# Reshaping an antibody Fv against the SMOC1 thyroglobulin type-1 domain

The target was the thyroglobulin type-1 domain of mouse SPARC-related modular calcium-binding protein 1 (SMOC1).

Target sequence (residues unprefixed): QSKCRLERAQALEQAKKPQEAVFVPECGEDGSFTQVQCHTYTGYCWCVTPDGKPISGSSVQNKTPVC

Starting Fv (heavy chain H: and light chain L:, each numbered sequentially): VH: EVQLVESGGGLVQPGGSLRLSCAASGFSFSNSLMNWVRQAPGKGLEWVGEIFSTSEFETTHYAESVKGRFTISRDDSKNSLYLQMNSLKTEDTAVYYCARFDIGIPGGGGGGIGEDPWGQGTTVTVSS VL: DIVMTQTPLSLSVTPGQPASISCKSSQSLVNREGRKLLNWVLQKPGQSPQRLIYEASNRDSGVPDRFSGSGSGTDFTLKISRVEAEDVGVYYCMQLYDRPTFGQGTKLEIK

Predicted complex (target, then binder):
Amino acid sequence: QSKCRLERAQALEQAKKPQEAVFVPECGEDGSFTQVQCHTYTGYCWCVTPDGKPISGSSVQNKTPVC
Amino acid sequence: EVQLVESGGGLVQPGGSLRLSCAASGFSFSNSLMNWVRQAPGKGLEWVGEIFSTSEFETTHYAESVKGRFTISRDDSKNSLYLQMNSLKTEDTAVYYCARFDIGIPGGGGGGIGEDPWGQGTTVTVSS
Amino acid sequence: DIVMTQTPLSLSVTPGQPASISCKSSQSLVNREGRKLLNWVLQKPGQSPQRLIYEASNRDSGVPDRFSGSGSGTDFTLKISRVEAEDVGVYYCMQLYDRPTFGQGTKLEIK
Repeated sequence: QSKCRLERAQALEQAKKPQEAVFVPECGEDGSFTQVQCHTYTGYCWCVTPDGKPISGSSVQNKTPVC
Repeated sequence: EVQLVESGGGLVQPGGSLRLSCAASGFSFSNSLMNWVRQAPGKGLEWVGEIFSTSEFETTHYAESVKGRFTISRDDSKNSLYLQMNSLKTEDTAVYYCARFDIGIPGGGGGGIGEDPWGQGTTVTVSS
Repeated sequence: DIVMTQTPLSLSVTPGQPASISCKSSQSLVNREGRKLLNWVLQKPGQSPQRLIYEASNRDSGVPDRFSGSGSGTDFTLKISRVEAEDVGVYYCMQLYDRPTFGQGTKLEIK
């Protein structure tokens, strides 16, 4: 499995615990990280490289960032 | 249970500095959006600033009234939130609260799981 | 910043009578998932603020059903069907769409 799908599976397992505000990565059909990643509990979204590294200064709240 | 406890308040002269702490327990502090909110005597609630961090990045935002003078930081290994206040003015006199505000899980709640945690507050008095 | 405007700023109510508080935001508080990022917070005399209503209409645990929230977009309302003495305090709307901001507060007193 891709890095994104492995990280997503781990995050979803952690999200089953009460009181957990985990970040769940979003993956494309090919298993890569989608350009836009979002944190459900805060509404923050940011841009990432294909291997999932955040792009500095790209974060916005409750909006889609321009990547 | 979910708990936030502020400390570090006190009396300080204008131009002075003070550092507030907020100890968190009962929730996953990493990946949280933490906030400082203050309330001047007899006045309403005023948001001071926020810090959001993941393992990969951190972002902070501040109210215009404190920008350049206040710095929010966190130490996830200690489940702690900090507010460094420099160049204090008399109008900074307030009770300071730390709070976690989140939009919750889909279908669950806007303020997170269970109660929306606010601390009990710590008082900062800036006076000659 | 999103400006939150509450009306009225002060409310004096005979026990048993209804009360209504309006909150208007300078922009929509509905996020990309359709959630209404508006909370109501109550600060009772001498206490820390506490959340009352989340996502515009959901009561927190332990909040009596005489409290109800409604609204969407930019217009939100908190209603108390029958005011009781324990309801005194200052009610704030706050938004979580962007950097949190609060209304000015509505002080509820018993007439």

All structures and outcomes here were computed rather than measured, and remain unverified predictions.

## 1. H:F52L + L:Y97H

Consider H:F52L + L:Y97H, which tended to leave predicted binding alone. The substitutions shrank aromatic residues in CDR-H2 and CDR-L3, but neither the starting Fv nor this mutant could be placed reliably on the target, so no contacts could be compared. The starting Fv remained the current lead.

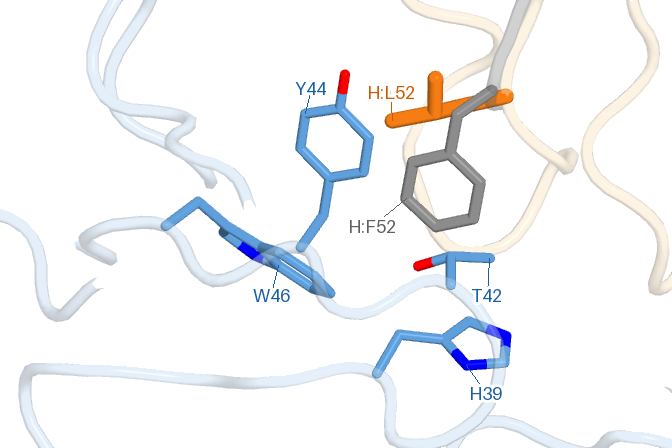
H:F52L is shown with the old side chain gray, the new one orange, and target residues His39, Thr42, Tyr44 and Trp46 blue. Dashes in these pictures mark polar contacts in a single prediction; only those that persist from model to model count as bonds in the text.

## 2. H:G26Y + H:E56M

The modelled interface of H:G26Y + H:E56M was about as good as that of the current lead. H:Tyr26 in CDR-H1 only grazed Gln19, while H:Met56 in CDR-H2 lay against Phe23, Phe33 and Gly52. Methionine generally suits aromatic neighbours, but these plausible contacts brought no advantage, and neither substitution was kept.

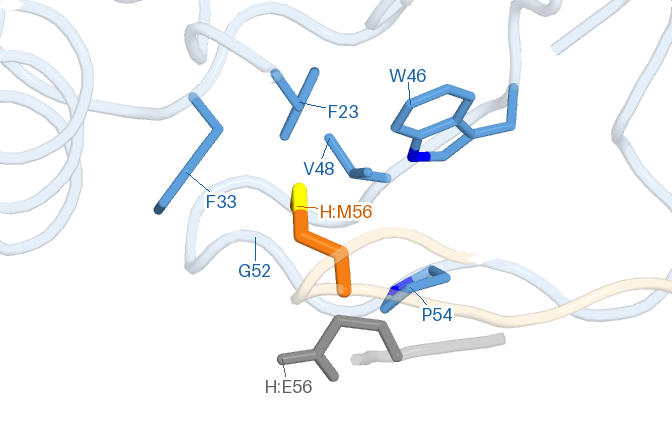
H:E56M is shown with target residues Phe23, Phe33, Trp46 and Gly52.

## 3. H:G104L + L:R99G

Per the model, H:G104L + L:R99G probably boosted affinity. The Fv now had a defined pose, with H:Leu104 in CDR-H3 resting on Thr40 and Tyr41, and L:Gly99 in CDR-L3 just brushing Gln61. Leucine offers a nonpolar surface that glycine lacks, though removing the bulky, charged arginine may also have helped. This mutant became the current lead.

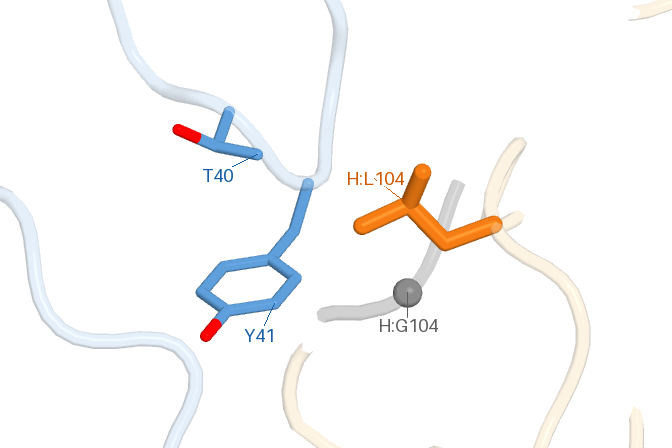
H:G104L is shown with target residues Thr40 and Tyr41.

## 4. H:F57Q + H:G112A

H:F57Q + H:G112A appeared to impair predicted binding severely. H:Phe57 in CDR-H2 had covered Trp46, Pro54 and Ser59, whereas H:Gly112 in CDR-H3 had scarcely reached Gln19. The mutant lacked a reliable pose and was discarded. Polar glutamine may have been a poor partner for the tryptophan and proline rings, or alanine may have restricted the loop.

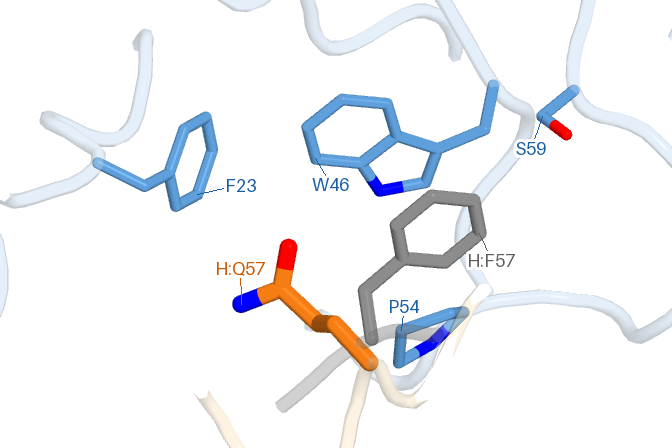
H:F57Q is shown with target residues Phe23, Trp46, Pro54 and Ser59.

## 5. H:F57I + H:L104Y + L:R32Y

The H:F57I + H:L104Y + L:R32Y substitutions spared predicted affinity. H:Ile57 still covered Trp46 and Pro54, though not Ser59. H:Tyr104 stayed on Thr40 and Tyr41, making a backbone hydrogen bond with the latter. In CDR-L1, L:Tyr32 lost arginine's hydrogen bond to Thr64 but lay along Cys45, Asn62 and Lys63. These sites seemed to accept other bulky residues, and the current lead stood.

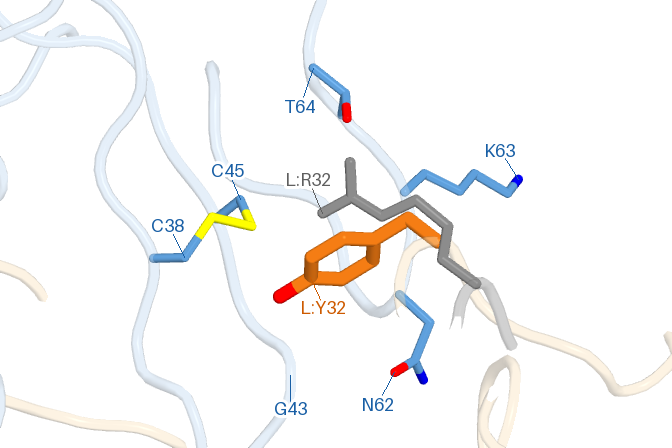
L:R32Y is shown with target residues Cys45, Asn62, Lys63 and Thr64.

## 6. H:N31V + H:F57Y

Introducing H:N31V + H:F57Y gave a decline in predicted binding. In CDR-H1, H:Val31 met His39 instead of Ala21. H:Tyr57 preserved phenylalanine's packing and added hydrogen bonds to Ser59, but H:Thr59 lost its own bond to that serine, and H:Glu50 lost its packing against Tyr44. The new hydroxyl may merely have displaced an existing partner. The mutant was dropped.

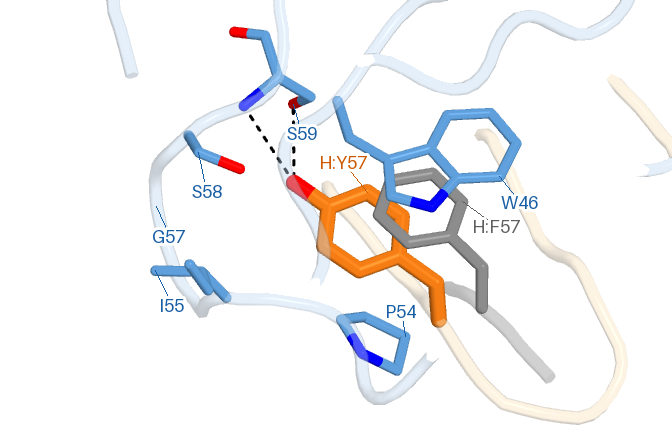
H:F57Y is shown with target residues Trp46, Pro54 and Ser59.

## 7. H:I103Y + L:Y97L

Consider H:I103Y + L:Y97L, which left modelled binding about where it was. H:Tyr103 in CDR-H3 kept isoleucine's contact with Thr42 and added a hydrogen bond to Asn62. L:Leu97 in CDR-L3 still held Asn62 through packing and its backbone, but lacked tyrosine's side-chain bond. Gain and loss may have cancelled, and neither substitution was retained.

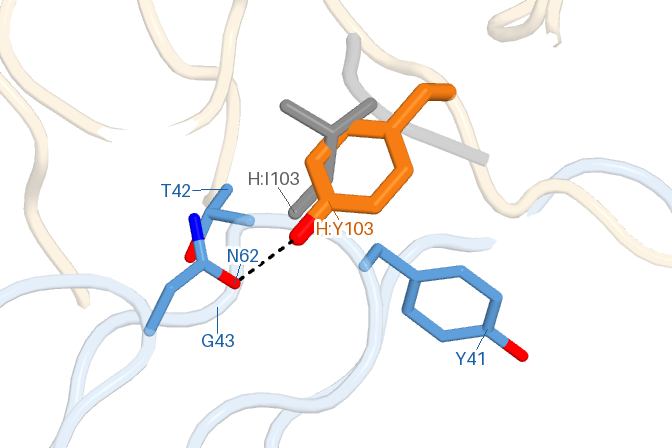
H:I103Y is shown with target residues Tyr41, Thr42, Gly43 and Asn62.

## 8. H:N31Y + L:G99L

The computed interface of H:N31Y + L:G99L was probably worse than that of the current lead. H:Tyr31 exchanged Ala21 for Phe23 and His39, while L:Leu99 found no lasting partner where glycine had brushed Gln61. Hydrogen bonds from H:Thr59 to Ser59 and from L:Tyr97 to the Asn62 backbone disappeared, suggesting that the added bulk shifted the fit. The mutant was set aside.

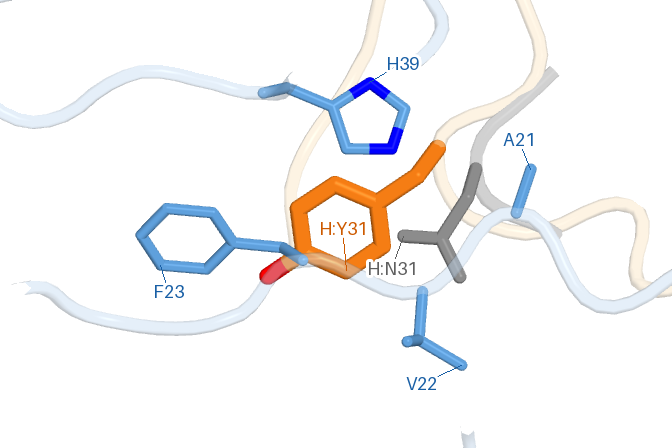
H:N31Y is shown with target residues Ala21, Phe23 and His39.

## 9. H:G111V + H:G112H

According to the model, H:G111V + H:G112H lowered affinity. H:Gly111 had made no persistent contact and H:Gly112 had only skimmed Gln19, yet the mutant could not be positioned with confidence. Direct contacts did not explain this; the glycines may have allowed a CDR-H3 shape that larger residues resist. Both glycines stayed.

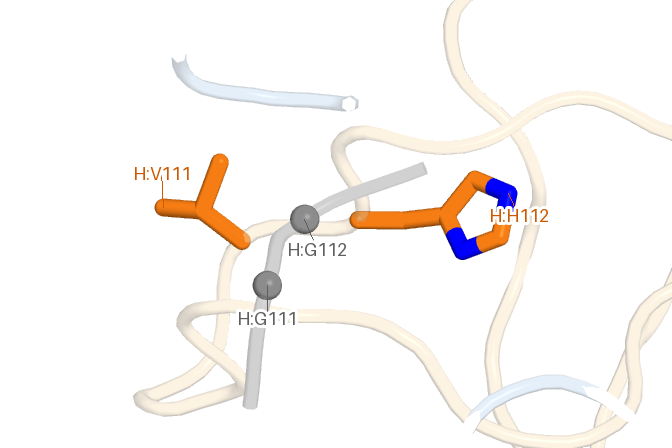
H:G111V + H:G112H is shown with the old binder laid onto the new pose and no target residue close enough to draw.

## 10. H:T54V + L:L37V

H:T54V + L:L37V appeared to improve predicted binding. In CDR-H2, H:Thr54 had touched Phe23, and H:Val54 reached Trp46 as well. Valine replaces threonine's hydroxyl with a methyl, which plausibly suited these aromatic rings. L:Val37 in CDR-L1, like leucine, hardly met Asn62, although an indirect contribution was possible. Elsewhere, H:Asn31 gained a hydrogen bond to the Ala21 backbone, while H:Phe52 left Trp46. This mutant became the current lead.

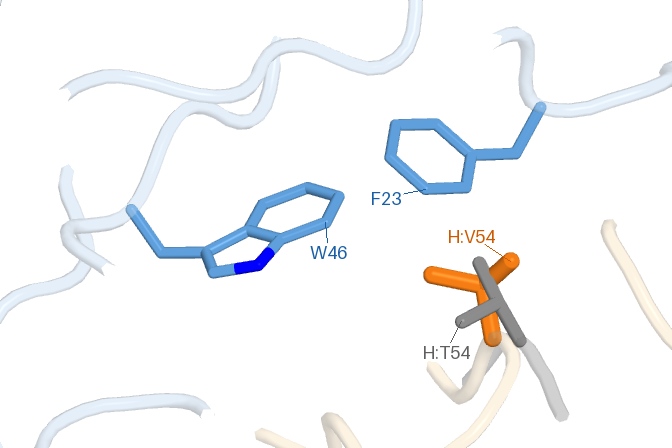
H:T54V is shown with target residues Phe23 and Trp46.

## 11. H:N31L + H:D102I + H:P106H

The H:N31L + H:D102I + H:P106H substitutions greatly compromised predicted affinity. H:Leu31 lost asparagine's bond to Ala21, and H:Ile102 in CDR-H3 remained peripheral. H:Pro106 had nestled against Gln19, Glu20, Ala21 and Tyr41, whereas histidine engaged only Glu20, albeit with a hydrogen bond. The backbone bond between H:Ile103 and Tyr41 also vanished, perhaps because rigid proline had helped shape the loop. The mutant was discarded.

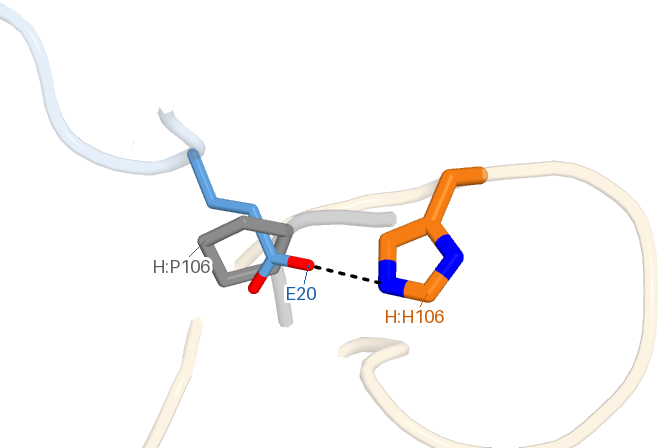
H:P106H is shown with target residue Glu20, the old binder laid onto the new pose.

## 12. H:I103V + L:R32S

Introducing H:I103V + L:R32S weakened modelled binding. H:Val103 preserved both the backbone bond with Tyr41 and the packing against Thr42. L:Arg32, however, had stretched along Cys45, Asn62 and Lys63, bonding to Thr64 and the Asn62 backbone, and short serine barely reached Asn62. That made serine the likelier cause, though it was not tested alone. Neither substitution was kept.

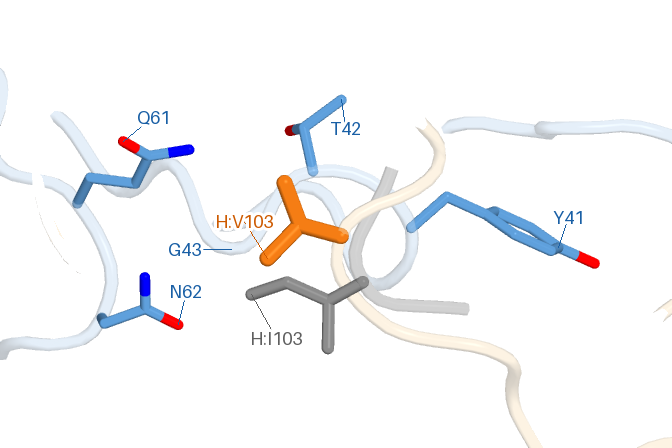
H:I103V is shown with target residues Tyr41, Thr42 and Gly43.

## 13. H:F57Y + H:I103D + L:N31W

Consider H:F57Y + H:I103D + L:N31W, which sharply worsened predicted binding and left no dependable pose. Tyrosine again added a hydroxyl to the ring that had covered Trp46 and Pro54. Aspartate put a charge where isoleucine had met Thr42, and bulky tryptophan replaced a CDR-L1 asparagine that had hydrogen-bonded to Asn62. Any of these could have been responsible, and all were dropped.

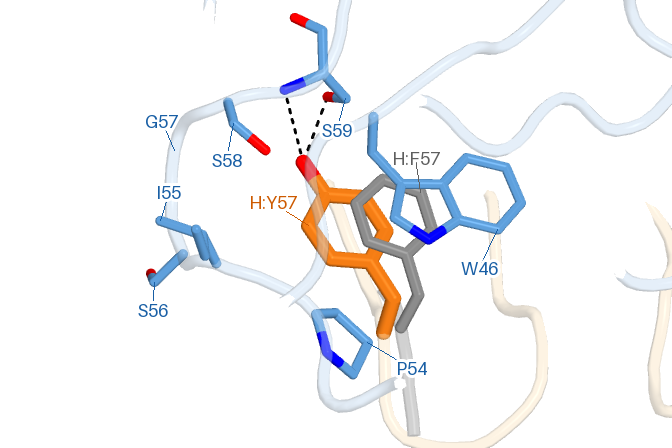
H:F57Y is shown with target residues Trp46 and Pro54 through Ser59.

## 14. H:E56S + H:F57L + H:L104D

The modelled interface of H:E56S + H:F57L + H:L104D roughly matched that of the current lead. H:Ser56 loosened glutamate's contact with Pro54, H:Leu57 held Trp46 and Pro54 without Ser59, and H:Asp104 held Tyr41 without Thr40. New packing, including H:Phe52 on Trp46 and H:Val54 on His39, may have compensated. The current lead was unchanged.

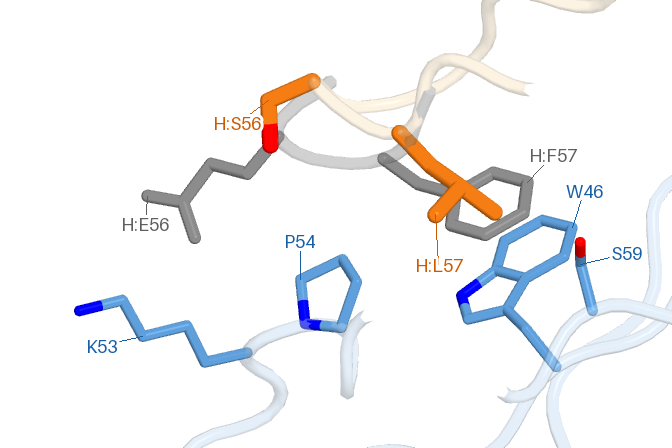
H:F57L + H:E56S is shown with target residues Trp46, Lys53, Pro54 and Ser59.

## 15. H:S28T + H:F57L + L:Y97F

Per the model, H:S28T + H:F57L + L:Y97F raised affinity slightly. H:Thr28 in CDR-H1 stayed at the rim near Glu20. H:Leu57 gave up Ser59 but retained Trp46 and Pro54, and L:Phe97 reproduced tyrosine's contacts with Asn62 and Lys63. H:Phe52 again regained Trp46, possibly because the smaller leucine left it room, though no substitution was isolated. This mutant became the current lead.

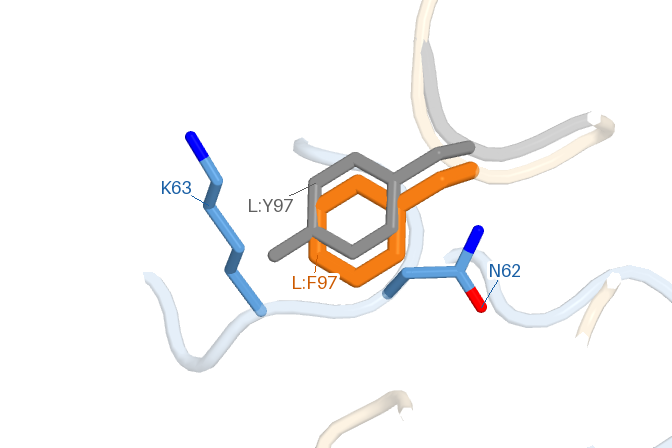
L:Y97F is shown with target residues Asn62 and Lys63.

## 16. H:G107W + L:R32S

H:G107W + L:R32S appeared to impair predicted binding slightly. L:Ser32 kept the backbone bond with Asn62 but lost arginine's packing and its bond to Thr64. H:Trp107 in CDR-H3 reached Pro18, where glycine had had no stable partner, and L:Val37 closed on Asn62. These gains may have softened the loss, but the mutant was not kept.

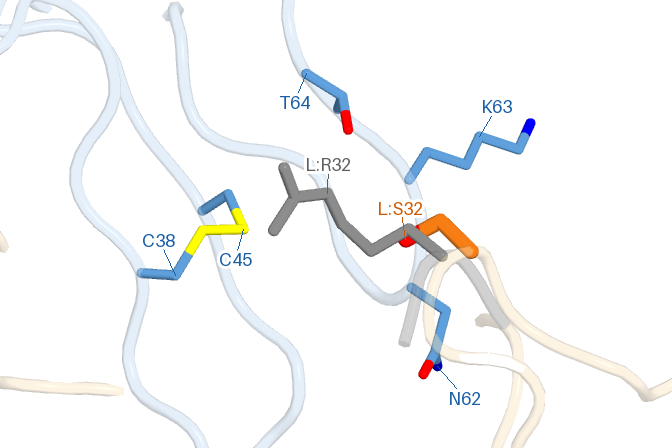
L:R32S is shown with target residues Cys45, Asn62, Lys63 and Thr64.

## 17. H:D102N + H:I103V + L:F97Y

The H:D102N + H:I103V + L:F97Y substitutions left predicted affinity essentially intact. H:Asn102 was marginal like aspartate, H:Val103 kept isoleucine's contacts and added Gly43, and restoring the hydroxyl in L:Tyr97 added no contact. Tolerance of valine here supported the inference that L:R32S had caused the decline in mutant 12. The current lead stood.

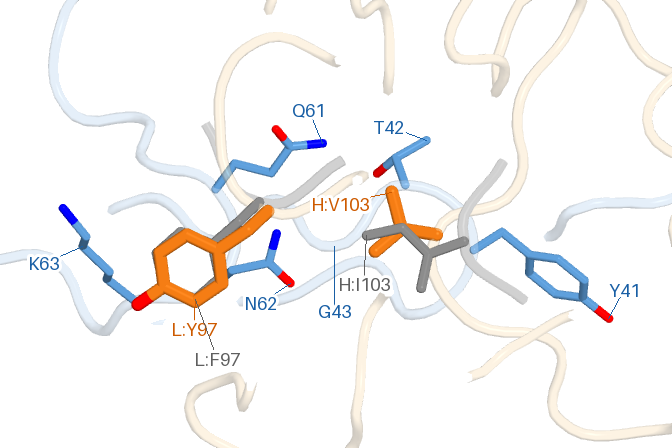
H:I103V + L:F97Y is shown with target residues Tyr41, Thr42, Gly43, Asn62 and Lys63.

## 18. H:L104G + L:D98E

Introducing H:L104G + L:D98E brought a decline in computed binding. H:Gly104 lost leucine's packing against Thr40 and Tyr41, along with the backbone bond to Tyr41. In CDR-L3, L:Glu98 formed a salt bridge with Lys63, where aspartate had only grazed Gln61. The new charge pair apparently could not make up for the loosened CDR-H3, and the mutant was dropped.

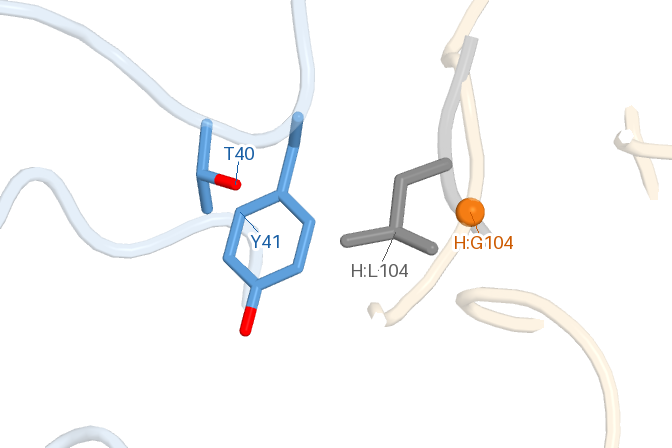
H:L104G is shown with target residues Thr40 and Tyr41.

## The final design and what the target favors

Mutant 15 was the best overall, carrying H:S28T + H:T54V + H:F57L + H:G104L + L:L37V + L:Y97F + L:R99G. Its predicted binding was far better than that of the starting Fv, and its interface was modelled with moderate confidence.

Final sequence: VH: EVQLVESGGGLVQPGGSLRLSCAASGFTFSNSLMNWVRQAPGKGLEWVGEIFSVSELETTHYAESVKGRFTISRDDSKNSLYLQMNSLKTEDTAVYYCARFDILIPGGGGGGIGEDPWGQGTTVTVSS VL: DIVMTQTPLSLSVTPGQPASISCKSSQSLVNREGRKVLNWVLQKPGQSPQRLIYEASNRDSGVPDRFSGSGSGTDFTLKISRVEAEDVGVYYCMQLFDGPTFGQGTKLEIK

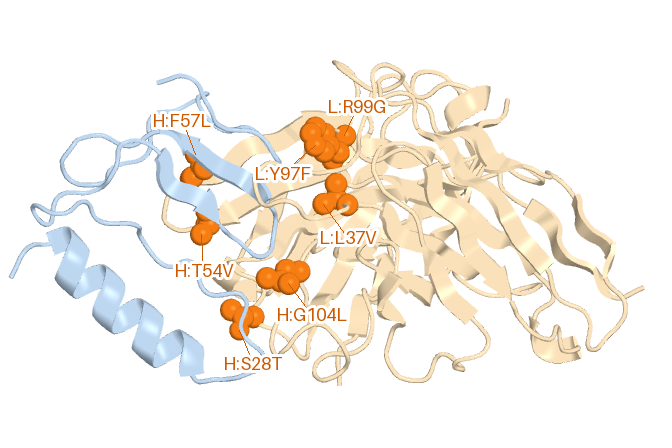
The final complex is shown with the target pale blue, the binder pale orange, and side chains that differ from the start as orange spheres.

The predictions favored a binder that held three neighbouring patches. On Phe23, Trp46 and Pro54, they favored nonpolar CDR-H2 side chains, supplied by H:Phe52, H:Val54 and H:Leu57. Hydrogen bonds bordered this patch, from H:Glu50 and framework H:His61 to Tyr44, from H:Thr59 to Ser59, and from H:Asn31 to the Ala21 backbone.

On the Thr40 to Thr42 loop, H:Ile103 and H:Leu104 combined packing with backbone bonds to Tyr41, while H:Leu33 covered Thr42 and Tyr44. In combination with other substitutions, H:103 accepted valine or tyrosine, and H:104 accepted tyrosine or even aspartate, so having a side chain there seemed more important than its exact chemistry.

On Asn62 to Thr64, the predictions favored a hydrogen-bonding asparagine at L:31, a long or bulky side chain at L:32, and backbone bonds from L:Leu96 and L:Phe97.

The predictions argued against glutamine or tyrosine at H:57, serine at L:32, glycine at H:104, and replacing H:Asn31, H:Pro106, H:Gly111 or H:Gly112, although each warning came from combined substitutions. Overall, they favored preserving close packing and backbone bonds over adding an isolated hydrogen bond or salt bridge.